# Designing a nanobody against a bacterial YchJ-like protein

The target is a bacterial YchJ-like middle NTF2-like domain-containing protein, or possibly one domain of it.

Target sequence: MDKFAKCPCDSKLLYQKCCKQYHEGALPARAEALMRSRYCAYALGLSEYIMATTHPEHPEFTADRPRWQKEIENFVKHTRFDRLKVLHSEDGQDTSTVKFTAYLRQADQDASFTETSTFEKVNGKWLYKSGVIKSDPVESA

Starting nanobody, numbered sequentially: QVQLVESGGGLVQAGGSLRLSCAASGFIIIRYDMAWYRQAPGKEREWVAAISRILGSTKYADSVKGRFTISRDNAKNTVYLQMNSLKPEDTAVYYCYVKAERDYWGQGTQVTVSA

Co-folded model of the target and the binder:
Amino acid sequence: MDKFAKCPCDSKLLYQKCCKQYHEGALPARAEALMRSRYCAYALGLSEYIMATTHPEHPEFTADRPRWQKEIENFVKHTRFDRLKVLHSEDGQDTSTVKFTAYLRQADQDASFTETSTFEKVNGKWLYKSGVIKSDPVESA
Amino acid sequence: QVQLVESGGGLVQAGGSLRLSCAASGFIIIRYDMAWYRQAPGKEREWVAAISRILGSTKYADSVKGRFTISRDNAKNTVYLQMNSLKPEDTAVYYCYVKAERDYWGQGTQVTVSA
Repeated sequence: MDKFAKCPCDSKLLYQKCCKQYHEGALPARAEALMRSRYCAYALGLSEYIMATTHPEHPEFTADRPRWQKEIENFVKHTRFDRLKVLHSEDGQDTSTVKFTAYLRQADQDASFTETSTFEKVNGKWLYKSGVIKSDPVESA
Repeated sequence: QVQLVESGGGLVQAGGSLRLSCAASGFIIIRYDMAWYRQAPGKEREWVAAISRILGSTKYADSVKGRFTISRDNAKNTVYLQMNSLKPEDTAVYYCYVKAERDYWGQGTQVTVSA
């Protein structure tokens, strides 16, 4: 990453002063920082960071790490990560939530979504546990 | 409105292949977990394969692992089920499924595998 590049997490900070520390091993103190660092990791293709910060109870968690890594890499390869907007953060002692909109495109199609993510602190480390995507199509009947 | 339309079913001899399509409208498929189910006459509907929202991780029922492949084409808003090495016991109506605010099912497409 260029040392003058803005962080993909849309914090308005340079990458080297924002998410790089977390990708290099610092632990985010708040769930929002973890969420931003994971969005940034997707944008940069840092598959190991994504897997390492996923809670074992998350539905996508799997012991088949090579397959999981290939799935992440394939998704990143076909996705443009345009923006991230954090709408709300609720900090708890061991459980936190973050509501955000990820602005994505795939094959020139809008793939953006809004999610309320739940994070759990396990042995001092925040992990991504689950997410609920807000219904985004006009609801039928 | 949410609609799922399956196609590609038909009659095929054992050992043959078919590709099912599920054309979705009213939602963007990348945002939702999607699945194929099937129902043979006189039996309960059973899960066959799933593809996860966003990442597109795939899972399969043991009875179809190695023979069936679920995939999606986000540009066409379509989910596929490639069925290879078909067996008579694969004969069923195949349904496309998505869970959003509620369950949505397609009308189904018949697959018949003759010995």

All structures and binding effects here are computed predictions, not experimental findings.

## Round 1

What's the verdict on R53Y?

Prediction: Unfavourable, with weaker binding than the starting design, which remains the baseline. In the binder's CDR2, Arg53 forms a salt bridge with target Glu115, hydrogen-bonds to the Gly131 backbone and rests against Ile133. The variant cannot be placed reliably, but tyrosine's lack of positive charge is a plausible cause.

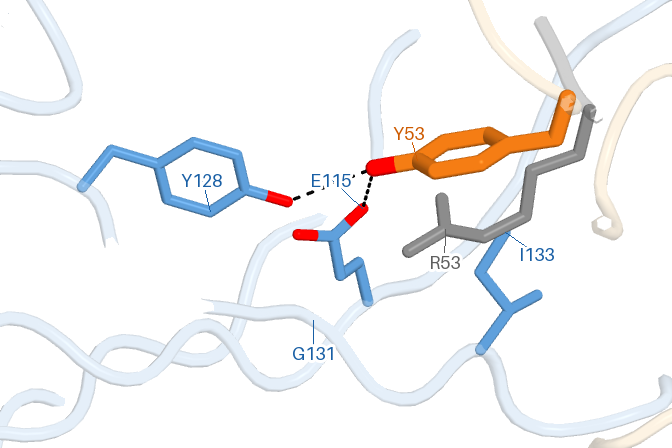
R53Y near target Glu115, Gly131 and Ile133, with the old side chain gray, the new one orange and target residues blue. Each close-up shows one of several predicted models, with close polar atoms joined by dashes; a bond that most other predictions lack is treated as absent in the text.

## Round 2

Verdict on R53P?

Prediction: Detrimental, so Arg53 stays. Again, no dependable binding arrangement emerges. Proline may distort the loop, but it also shares tyrosine's inability to form a salt bridge with target Glu115.

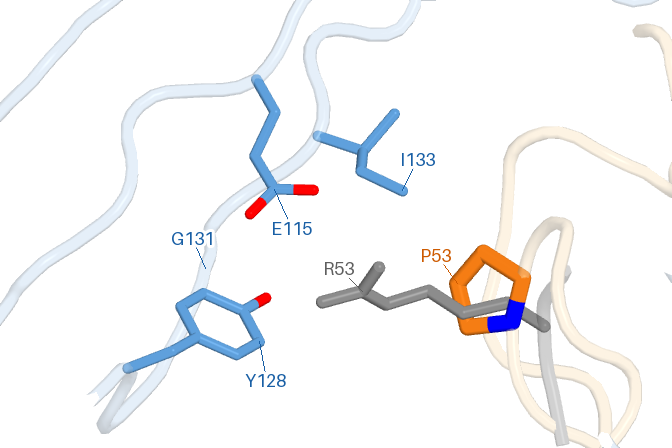
R53P near target Glu115, Gly131 and Ile133.

## Round 3

Does the T58S variant bind more tightly than the baseline?

Prediction: No, about as tightly, and Thr58 stays. Serine keeps this CDR2 position's backbone hydrogen bond to target Arg67 but loses the side-chain one, while binder Arg31 gains contact with target Ile133.

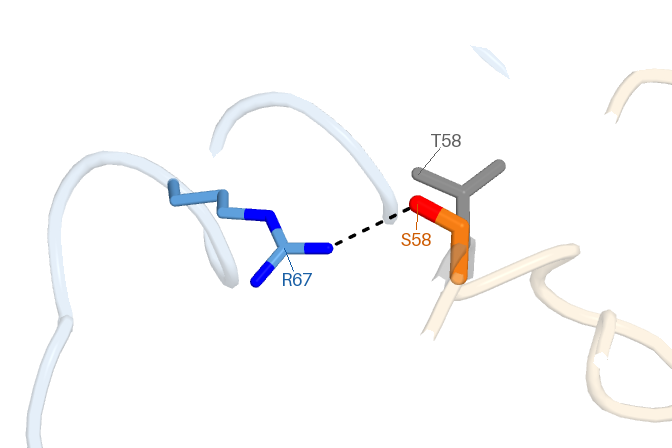
T58S beside target Arg67.

## Round 4

What's the verdict on L55V?

Prediction: Favourable: binding improves, and L55V enters the baseline. In CDR2, valine keeps leucine's contacts with target Ile72 and Phe75 and trades Glu60 for Tyr42. Binder Thr58 gains hydrogen bonds to target Glu71, suggesting that the shorter side chain lets the loop settle better.

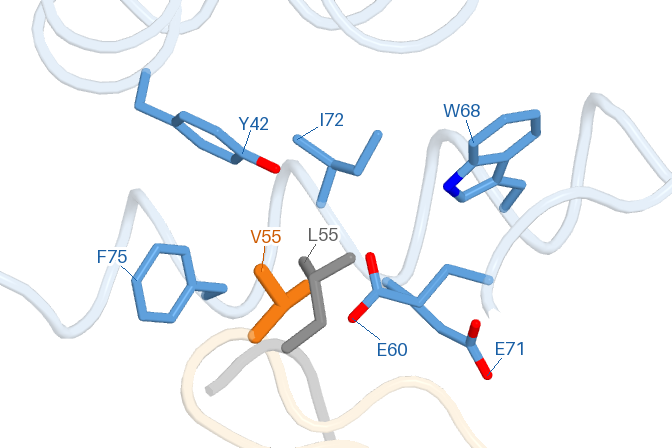
L55V among target Tyr42, Glu60, Ile72 and Phe75.

## Round 5

Verdict on F27V/T58S?

Prediction: Neutral, so neither is kept. In CDR1, Phe27 only grazes target Asp136, and valine makes no lasting contact. Binder Ser58 still hydrogen-bonds to target Arg67 and Glu71, so either small hydroxyl side chain seems adequate.

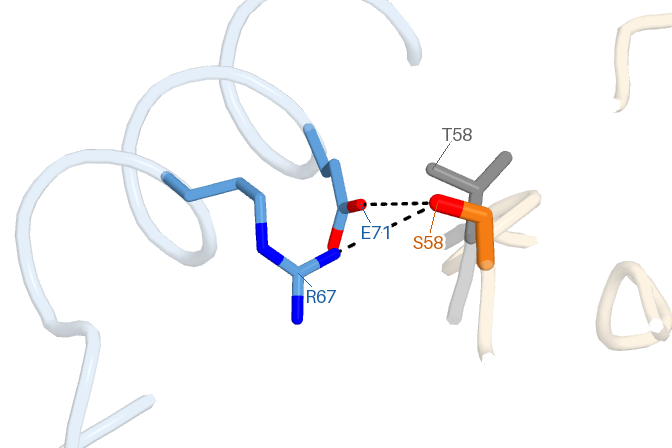
T58S beside target Arg67 and Glu71.

## Round 6

Does the Y32H/K59G variant bind more tightly than the baseline?

Prediction: No, less tightly, and the baseline stands. Binder Tyr32 merely brushes target Asp136, whereas binder Lys59 hydrogen-bonds to the target's Pro59 backbone and lies against Glu60. Removing the lysine side chain may be the cost, but the substitutions come together and the variant's placement is uncertain.

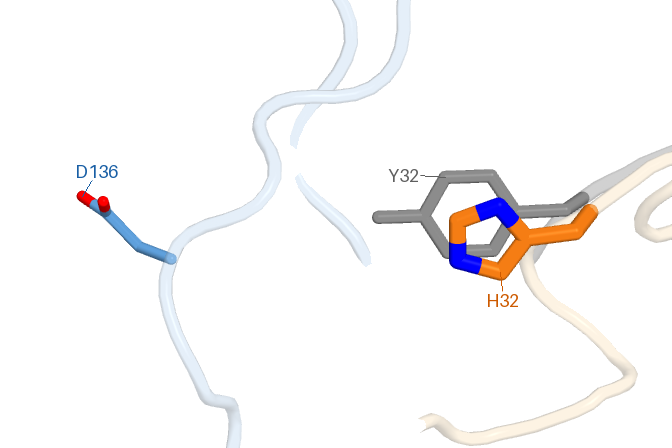
Y32H near target Asp136.

## Round 7

What's the verdict on I54F/S57T?

Prediction: Strongly favourable: binding improves greatly, and both CDR2 substitutions join the baseline. Phe54 keeps isoleucine's contacts with target Phe75 and Phe113 and also reaches Ile133. Binder Thr57 retains serine's contact with target Glu60 and hydrogen bond to Glu71, adding a bond to the Glu60 backbone and contact with Thr62.

An aromatic ring plausibly suits the hydrophobic patch, while threonine adds a methyl group without sacrificing the hydroxyl. Neither can be credited alone.

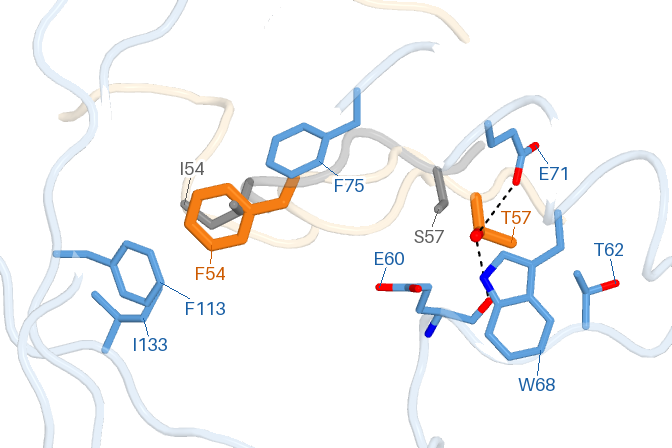
I54F/S57T among target Glu60, Thr62, Glu71, Phe75, Phe113 and Ile133.

## Round 8

Verdict on R31F?

Prediction: Highly detrimental, so it is dropped. In CDR1, Arg31 hydrogen-bonds to the target's Ser112 backbone, whereas phenylalanine lies against Ala111 and Phe113. Framework Asn74 of the binder also loses its hydrogen bond to target Gln106. The rigid ring may fit poorly, though the contacts alone do not explain so large a decline.

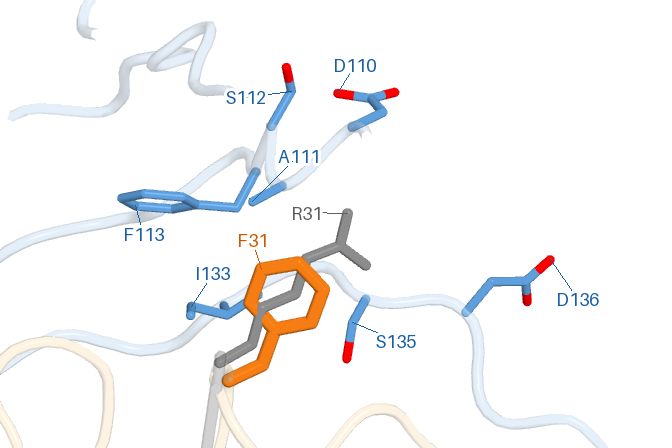
R31F near target Ala111, Ser112 and Phe113.

## Round 9

Does the I30L variant bind more tightly than the baseline?

Prediction: No, about as tightly, and Ile30 stays. This CDR1 residue touches target Phe75 and Gln106. Leucine keeps only Gln106, but its similar size and hydrophobicity apparently suffice.

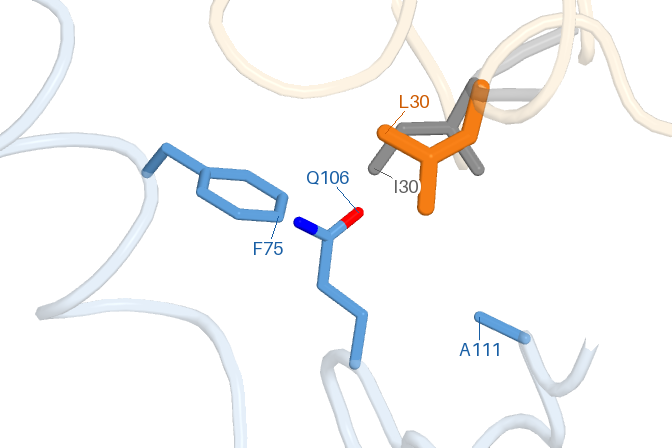
I30L near target Phe75 and Gln106.

## Round 10

What's the verdict on G26S/T57F?

Prediction: Very unfavourable, with much weaker binding, so neither is kept. Binder position 26 only skims the target with either residue. Binder Phe57 touches target Thr62 and Arg67 but forfeits threonine's hydrogen bonds to Glu71 and the Glu60 backbone. Binder Lys59 also loses its bond to the target's Phe61 backbone. A bulky ring in this polar patch is the likelier cause, although it is not tested alone.

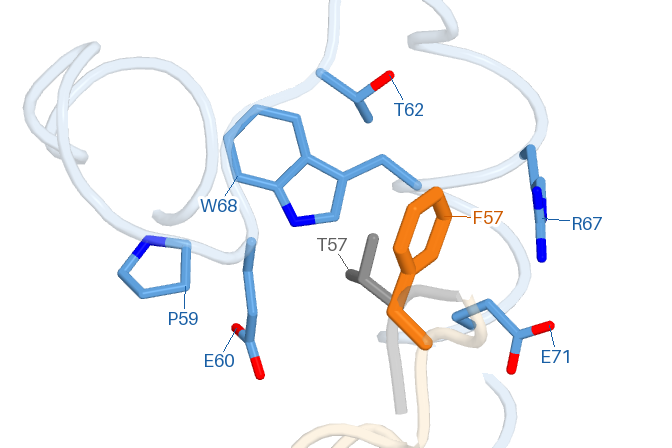
T57F among target Glu60, Thr62, Arg67 and Glu71.

## Round 11

Verdict on R31I?

Prediction: Beneficial, and R31I joins the baseline. Isoleucine exchanges the bond to target Ser112 for contact with Ala111. Binder Tyr32 now meets target Ile133, and binder Ser52 meets target Pro59.

Other interactions lapse, including hydrogen bonds from binder Thr57 to target Glu71 and from binder Asn74 to target Gln106. R31F also loses the Ser112 and Gln106 bonds, so the difference may be that a compact aliphatic side chain fits better than a ring.

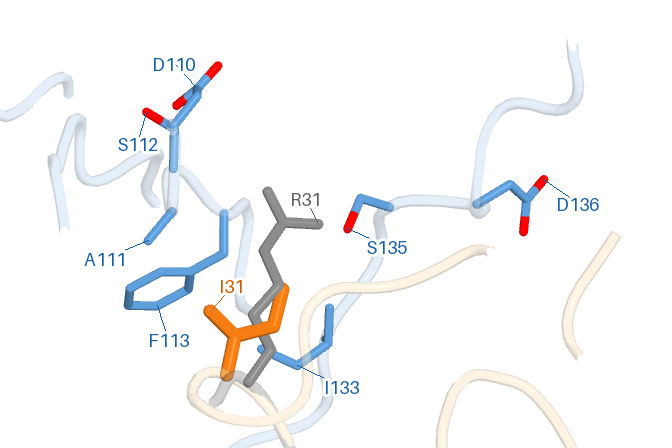
R31I near target Ala111, Ser112 and Ile133.

## Round 12

Does the I30T/D33V variant bind more tightly than the baseline?

Prediction: No, far less tightly, and both are discarded. In the baseline's CDR1, Ile30 contacts target Phe75 and Gln106, and Asp33 contacts target Pro59. The variant has no reliable modelled position, so the cost could be reduced hydrophobicity at 30, lost charge at 33, or both.

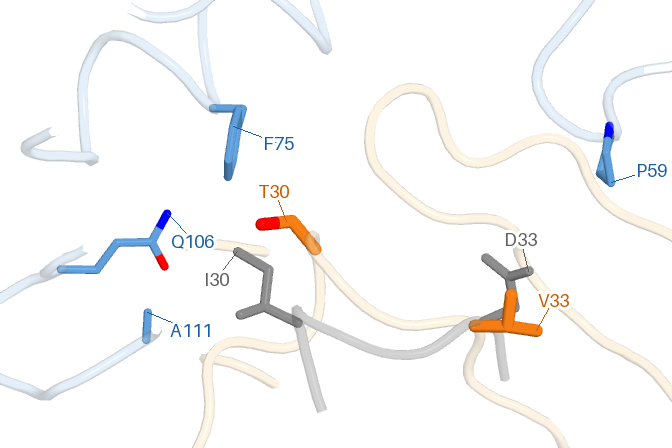
I30T/D33V near target Pro59, Phe75 and Gln106.

## Round 13

What's the verdict on I30L, now beside binder Ile31?

Prediction: Neutral. Binding is essentially unchanged, and Ile30 stays. Leucine again keeps target Gln106 and loses Phe75, suggesting that this particular Phe75 contact is dispensable.

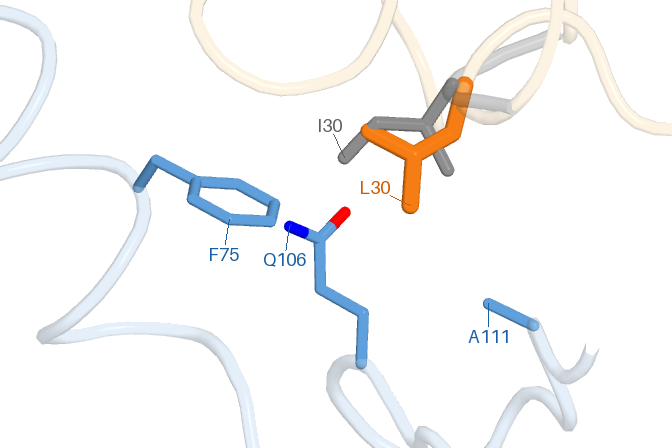
I30L near target Phe75, Gln106 and Ala111.

## Round 14

Verdict on F27L/F54S?

Prediction: Highly detrimental, so the baseline stands. Neither residue at binder position 27 touches the target consistently. Binder Ser54 still reaches target Phe75 but loses Phe113. Replacing a ring with a small polar group in this aromatic patch probably explains the decline, though F27L may contribute.

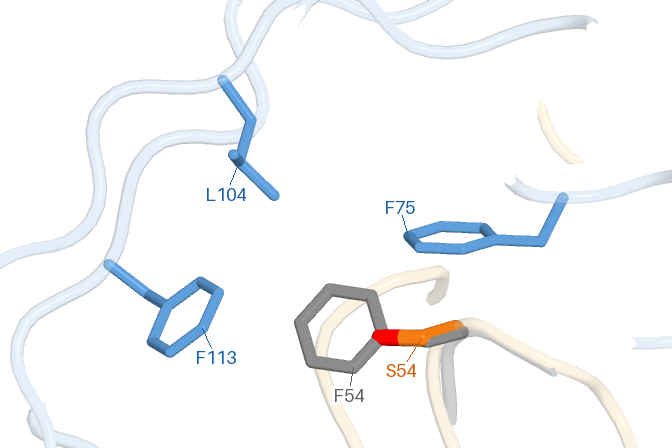
F54S among target Phe75, Leu104 and Phe113.

## Round 15

Does the I31G/S52A variant bind more tightly than the baseline?

Prediction: No, far less tightly, and neither is kept. Glycine removes the CDR1 side chain that meets target Ala111, while alanine strips the hydroxyl from a CDR2 residue lying against target Pro59 and Glu60. Either loss could matter, and the modelled complex is too uncertain to separate them.

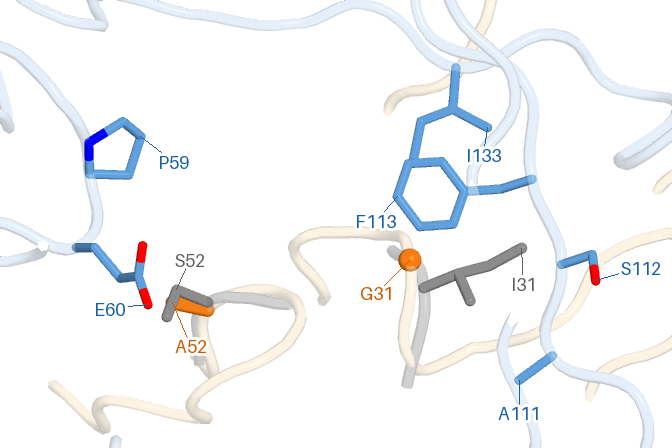
I31G/S52A near target Pro59, Glu60 and Ala111.

## Round 16

What's the verdict on V55L?

Prediction: Very unfavourable, with much weaker binding, so Val55 stays. Leucine retains contacts with target Glu60, Glu71 and Ile72 and adds Phe75. However, binder Ser52 loses target Pro59, and binder Thr57 loses its hold on target Glu60 while regaining a bond to Glu71. As round 4 suggests, the longer side chain may disturb the seating of its neighbours.

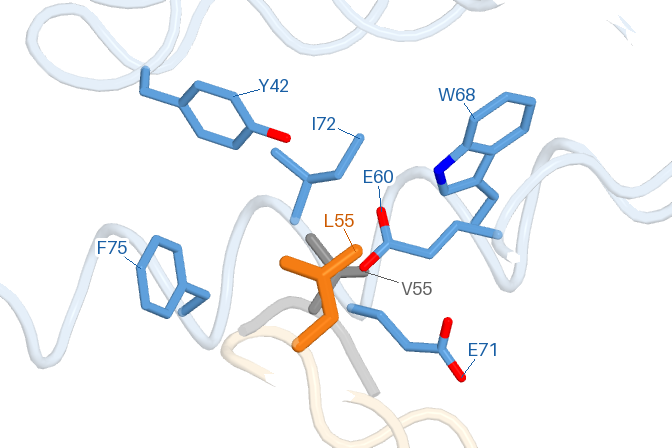
V55L among target Glu60, Glu71, Ile72 and Phe75.

## What this target wants from a binder

The best design carries R31I/I54F/L55V/S57T. It is predicted to bind far better than the starting nanobody, with moderate confidence in the modelled interface.

Final sequence: QVQLVESGGGLVQAGGSLRLSCAASGFIIIIYDMAWYRQAPGKEREWVAAISRFVGTTKYADSVKGRFTISRDNAKNTVYLQMNSLKPEDTAVYYCYVKAERDYWGQGTQVTVSA

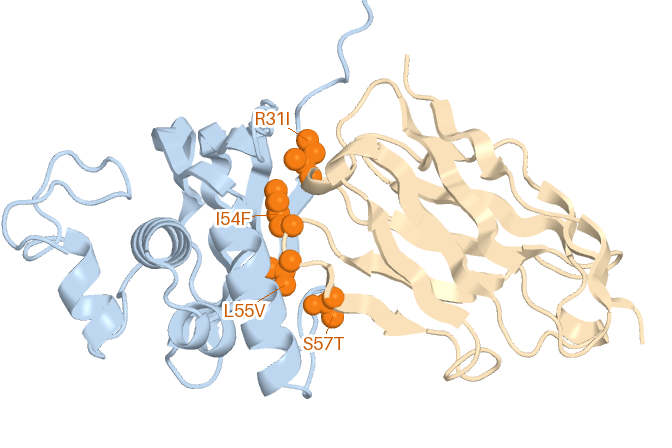
The final complex, with the target pale blue, the binder pale orange and side chains that differ from the start as orange spheres.

The predictions favour an interface carried mainly by CDR2. Its hydrophobic part prefers an aromatic residue at 54, against target Phe75 and Phe113, and a compact valine at 55, beside target Ile72.

Around these, they favour arginine at 53, which in the final model pairs with target Glu115 and hydrogen-bonds to Tyr128. Small hydroxyl residues at binder positions 57 and 58 bond to the target's Glu60 backbone and Arg67, respectively. Binder Asp33, Ser52 and Lys59 meet the target loop around Pro59 and seem worth keeping, although none is tested alone. In CDR1, medium aliphatic side chains suit position 30, facing target Gln106, and position 31, facing target Ala111.

The predictions disfavour tyrosine or proline at 53, leucine at 55 and phenylalanine at 31. Paired substitutions also caution against a small polar residue at 54 or a bulky ring at 57.